Client: The target is a serine hydrolase domain-containing protein from the Hyaloscypha hepaticicola/Rhizoscyphus ericae species complex.

Target sequence: MSKSKILCLHGAYTSGEIFRLQLGQLVTRLEKEQNLELHFLDGLVETECQEDMRSMFRGPYYSWCSMLSDNKLVDYESAKQALDFVLDIIVEDGPFDGIMGFSQGAALALALLLRYATDHPLDPAYTICKFAIFFSCVGINEEQNQWDNGNLLSIPSLHVFDKNDSMVSNSLGLER

Starting binder: MKEFVIVFNVPPDPDDPERGNRILQFIVDYALDHVEEFFAIFFGLDGDDDDDRDFFIYVEFRR

Consultant: All structures and effects on binding here are a model's predictions, presumably reasonable guesses but not measurements.

Client: The first step swaps binder I6→S and L45→I. What happens?

Consultant: I6, in the first strand, rests on target L158 and V160; loop residue L45 has no steady contact. The pair is predicted to be harmful. The binder repositions, S6 loses contact, and I45 only grazes target D162. Serine is probably too small and polar for that hydrophobic patch, though neither swap is isolated.

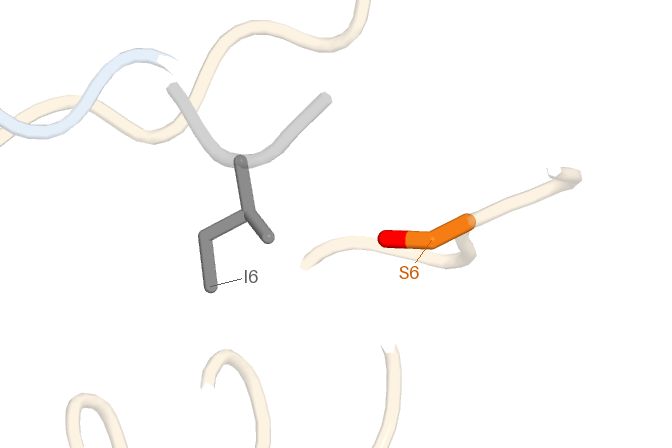
I6→S, old binder overlaid on the new pose, with old side chains gray, new ones orange and target residues blue, though none is near enough to appear here. Only one of the repeated predictions is pictured each time, with dashes for its possible hydrogen bonds; the text goes by what most predictions agree on, which may be fewer bonds.

Client: What about V5→F, V7→N and E37→H?

Consultant: V5 and V7 hydrogen-bond, backbone to backbone, with target F161 and H159; E37, in the second helix, brushes target Q25. Computed binding goes down. The pose changes, F5 and N7 disengage, and H37 skims target Q22. Losing valines, which favor strands, may undo the pairing.

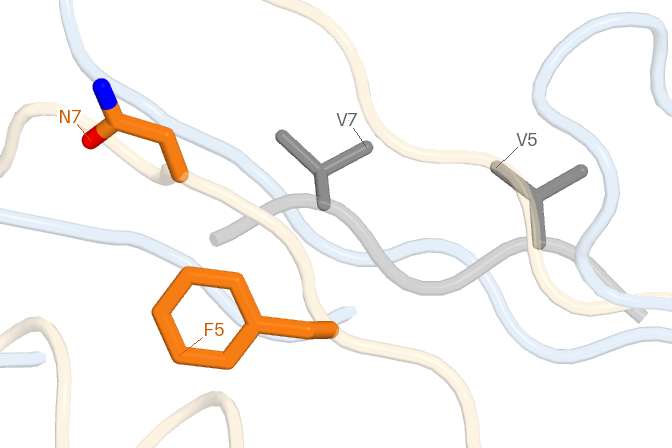
V5→F and V7→N, old binder overlaid on the new pose, with no target residue in range.

Client: And F42→Y?

Consultant: F42, in the second helix, nestles against target F102, F135, S136 and V160. The swap is predicted to be harmless. Tyrosine keeps those neighbors, reaches target V168 and hydrogen-bonds to the S136 and V160 backbones. Those bonds may merely repay the cost of burying a hydroxyl.

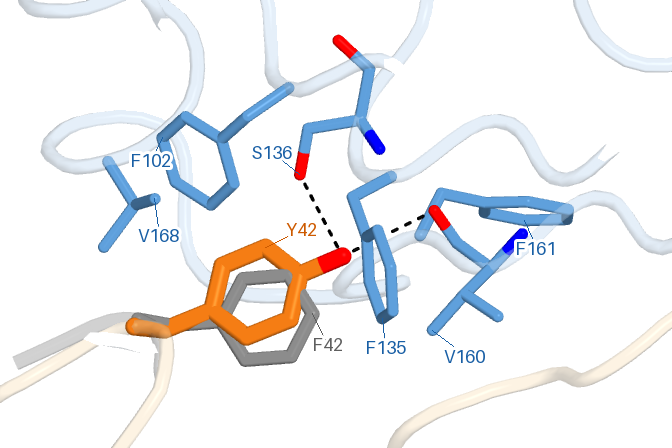
F42→Y beside target F102, F135, S136 and V160.

Client: How do L24→F and R62→D fare?

Consultant: L24, in the first helix, sits among target F131, I133 and P156 through L158; R62, in the second strand, forms a salt bridge with target D148. This version is far less likely to bind, by the model, which cannot place it reliably. Crowding at 24 or charge repulsion at 62 could be responsible.

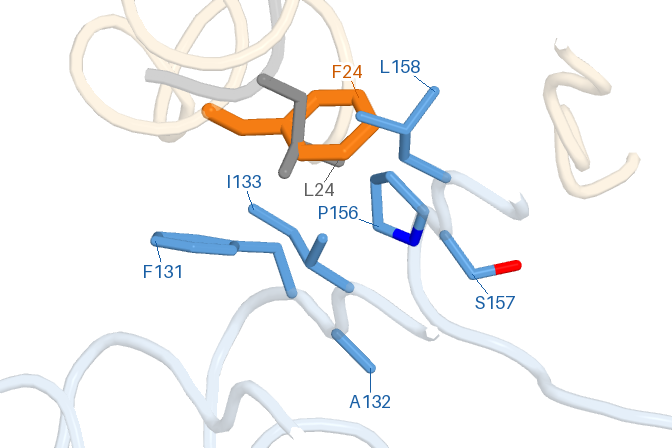
L24→F near target F131, I133 and L158.

Client: What comes of R19→L with G44→S?

Consultant: R19, in the first helix, hydrogen-bonds to target S4 and the Q34 backbone; loop residue G44 has no lasting contact. The result is predicted to bind better and becomes the working design. L19 lies against target D97 and F131, while S44 stays unengaged. Hydrophobic contact with F131 may help, but the credit cannot be divided.

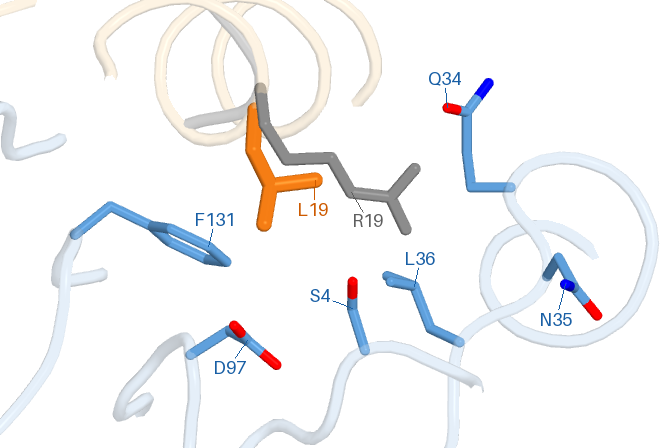
R19→L with target S4, Q34, D97 and F131.

Client: Then Y58→Q and R62→Q?

Consultant: Both are in the second strand, where Y58 makes no steady contact and R62 now leans on target W147. Computed binding stays about level, and neither swap is kept. Both glutamines are free of the target, so the arginine contact seems dispensable.

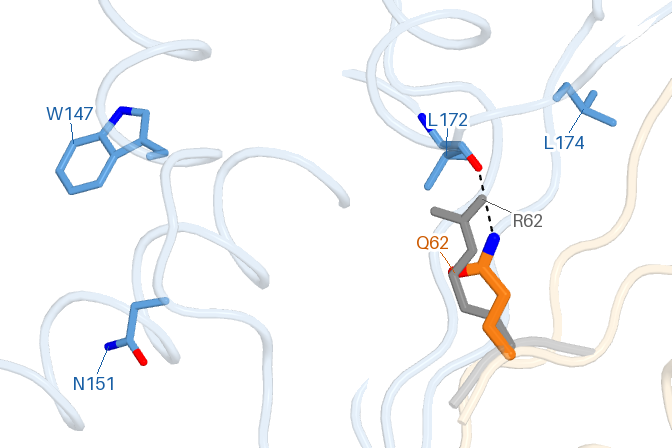
R62→Q near target W147 and N151.

Client: What does F8→L do?

Consultant: F8, in the first strand, touches target L158. The swap is predicted to be helpful and joins the working design. Leucine retains that contact, while binder I27 gains target L26 and L30, and binder E3 hydrogen-bonds to target N164. A smaller side chain may let the binder settle better.

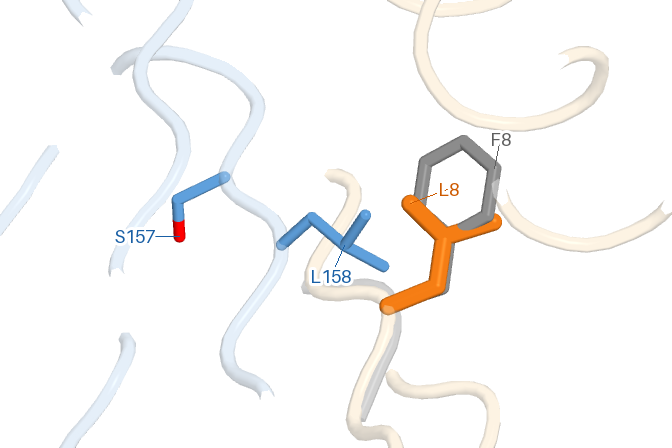
F8→L beside target S157 and L158.

Client: Suppose we add K2→L, F4→L and D15→E?

Consultant: In the first strand, K2 is now unengaged and F4 meets target D162; loop residue D15 currently has no steady partner. The trio scores above the working design and is carried forward. L2 stays free, L4 meets target V160, and E15 reaches target Y126. A hydrophobic partner at 4 and longer reach at 15 are both plausible contributors.

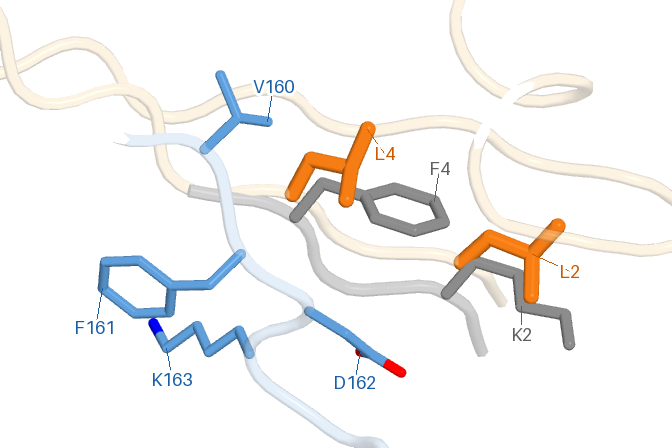
F4→L and K2→L by target V160 through K163.

Client: Next, L8→W and N9→L?

Consultant: L8 touches target L158; N9 pairs with the target's S157 backbone and hydrogen-bonds to its G150 backbone. Computed binding drops sharply. W8 still meets L158, and L9 keeps the pairing and gains hydrophobic neighbors, including target F134 and I140, but loses the G150 bond. That loss or tryptophan's bulk may outweigh the added contact.

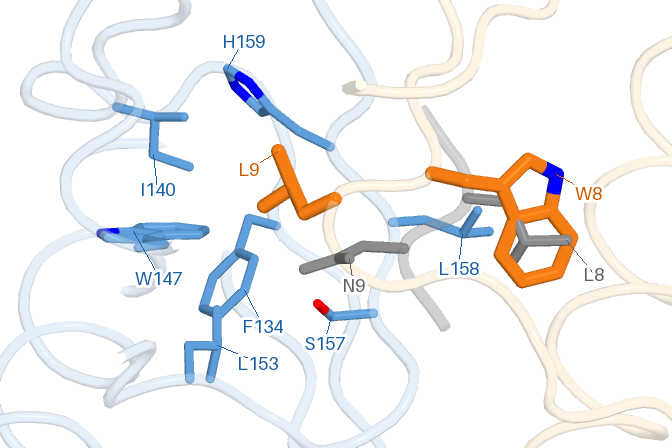
N9→L and L8→W near target F134, I140, S157 and L158.

Client: How about E3→K, L19→W and Y30→R?

Consultant: E3 pairs with target K163 and bonds to N164, and L19 meets target D97 and F131. Y30, in the first helix, lies along target Q25, L26 and R29, hydrogen-bonding to the L26 backbone. The combination is predicted to bind much worse. K3 loses the N164 bond, W19 spreads onto target S4 and L36, and R30 sits beside R29. Repulsion between the arginines is one likely cause.

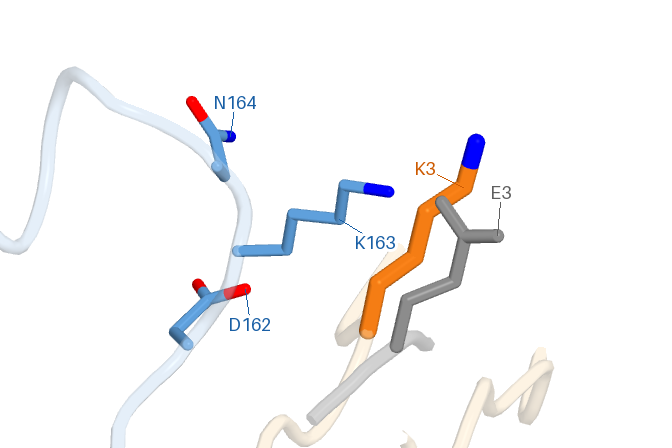
E3→K beside target D162, K163 and N164.

Client: And E3→N with Y30→F?

Consultant: The original side chains supply those hydrogen bonds to target N164 and L26. This pair scores below the working design. N3 keeps its backbone pairing and F30 its neighbors, but both bonds disappear, which may explain the decline.

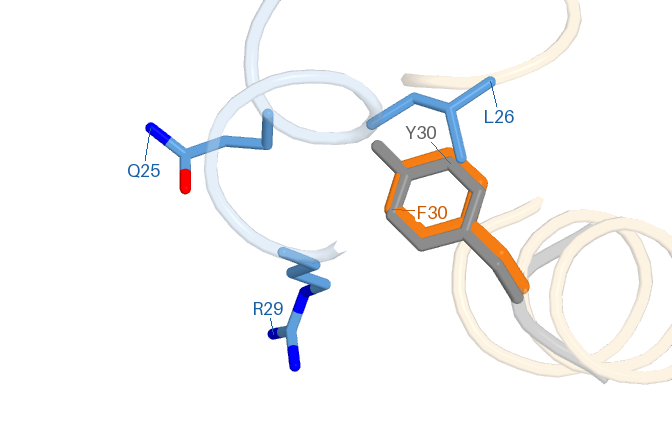
Y30→F against target Q25, L26 and R29.

Client: What if E3→N comes with V7→I and P17→A?

Consultant: E3 and V7 pair with target K163 and H159; P17, in the first helix, has no regular contact. The set is predicted to be harmless, but is not adopted. Both pairings survive, I7 adds target F161, and A17 meets target P156. Unless these gains mask a cost, E3→N is tolerated, pointing to Y30→F in the previous step.

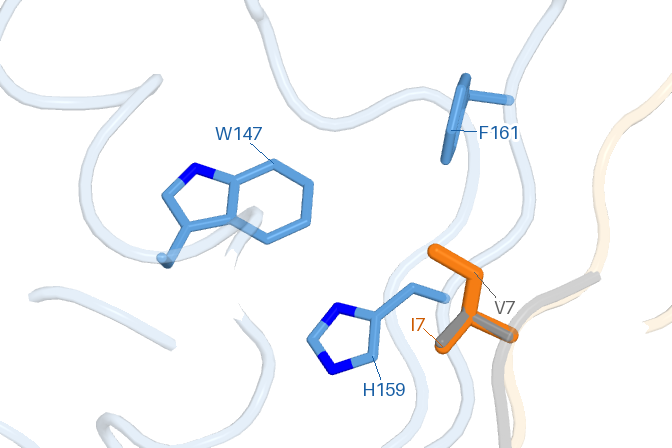
V7→I near target H159 and F161.

Client: What about I41→H?

Consultant: I41, in the second helix, contacts target Q22 and L23, and its backbone hydrogen-bonds to Q22. The swap is predicted to be very harmful. Histidine still touches Q22 but loses the bond and L23. A polar ring probably fits poorly where a branched hydrophobic chain sat.

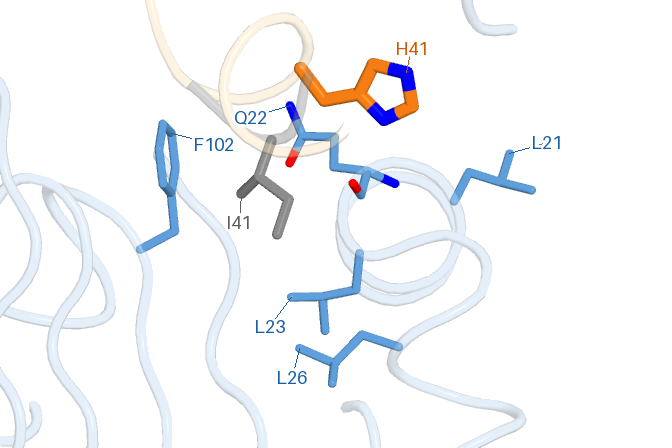
I41→H with target Q22 and L23.

Client: And Y30→L?

Consultant: Y30 spans target Q25, L26 and R29, with its bond to the L26 backbone. With leucine, the design is less likely to bind, by the model. Contact with L26 and R29 persists, but Q25 and the bond are lost. Like phenylalanine, leucine lacks the hydroxyl that seems to matter here.

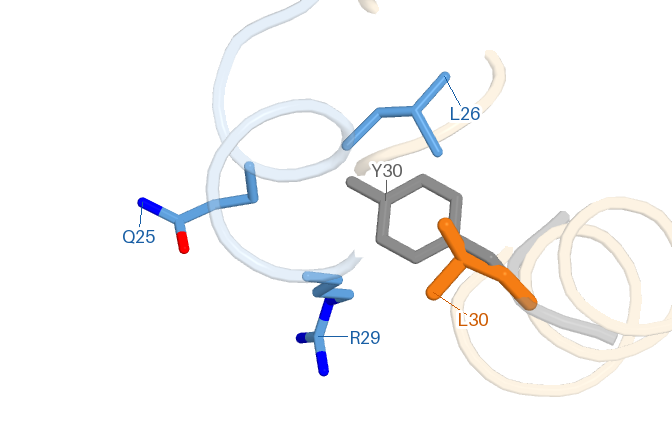
Y30→L beside target Q25, L26 and R29.

Client: How does F43→N turn out?

Consultant: F43, in the loop after the second helix, now rests against target D162. Computed binding goes down. Asparagine makes no steady contact, although binder L45 picks up target Q22 and F57. The ring may cover surface that a short polar chain cannot.

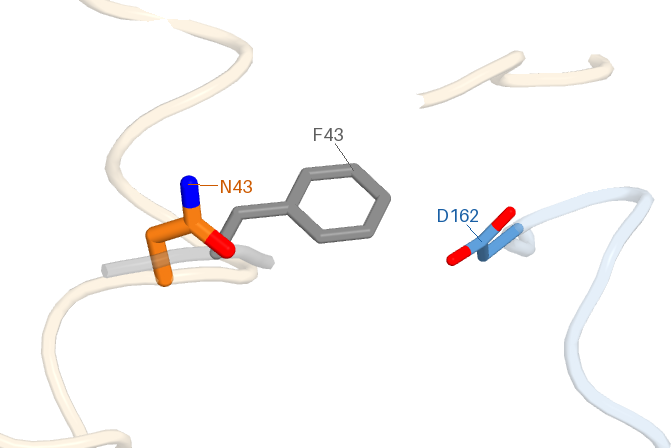
F43→N near target D162.

Client: What of H34→E with F42→Y?

Consultant: Loop residue H34 hydrogen-bonds to target R29, and F42 meets target F102, F135 and V160. Together the swaps are predicted to bind worse. E34 forms a salt bridge with R29, but Y42 retains only F102. The new bridge may draw the binder out of position; since tyrosine was tolerated in an earlier design, blame is uncertain.

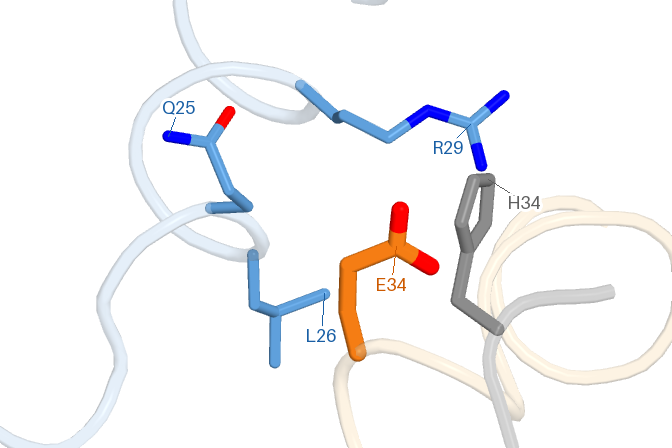
H34→E, old binder overlaid on the new pose, with target Q25, L26 and R29.

Client: Which design comes out best overall?

Consultant: The one carrying K2→L, F4→L, F8→L, D15→E, R19→L and G44→S. It is predicted to bind far better than the start, with a confidently modelled interface.

Final binder: MLELVIVLNVPPDPEDPELGNRILQFIVDYALDHVEEFFAIFFSLDGDDDDDRDFFIYVEFRR

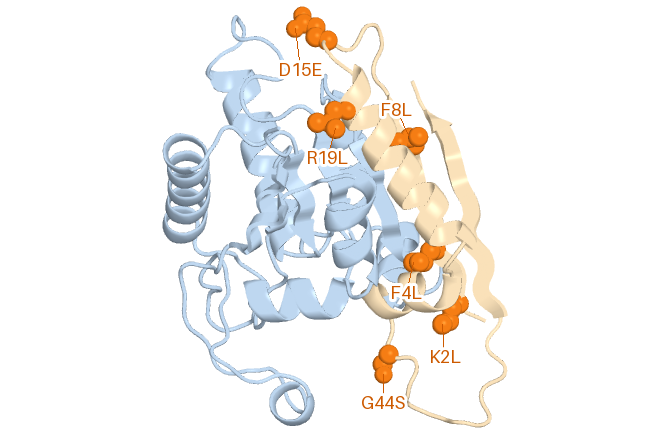
The final complex, target pale blue and binder pale orange, with changed side chains as orange spheres.

Client: So what does this target want from a binder?

Consultant: The predictions favor a strand whose positions 3, 5, 7 and 9 pair with target K163, F161, H159 and S157, with β-branched residues at 5 and 7 and asparagine at 9. Medium hydrophobic side chains at binder 4, 6 and 8 cover target V160 and L158.

In the binder's first helix, they favor aliphatic residues at 19, 23, 24 and 27 against the target's F131 and I133 surface, and tyrosine at 30. Further along, they favor isoleucine at 41 by target L23, and phenylalanines at 38, 42 and 43, with 42 facing target F102 and F135.

They disfavor polar replacements at binder 41 and 43 and losing tyrosine at 30. Less certainly, since those swaps came in groups, avoid serine at 6, bulky rings at 8 or 24, and positive charge beside target R29. Extra contacts or a new salt bridge do not by themselves ensure better predicted binding.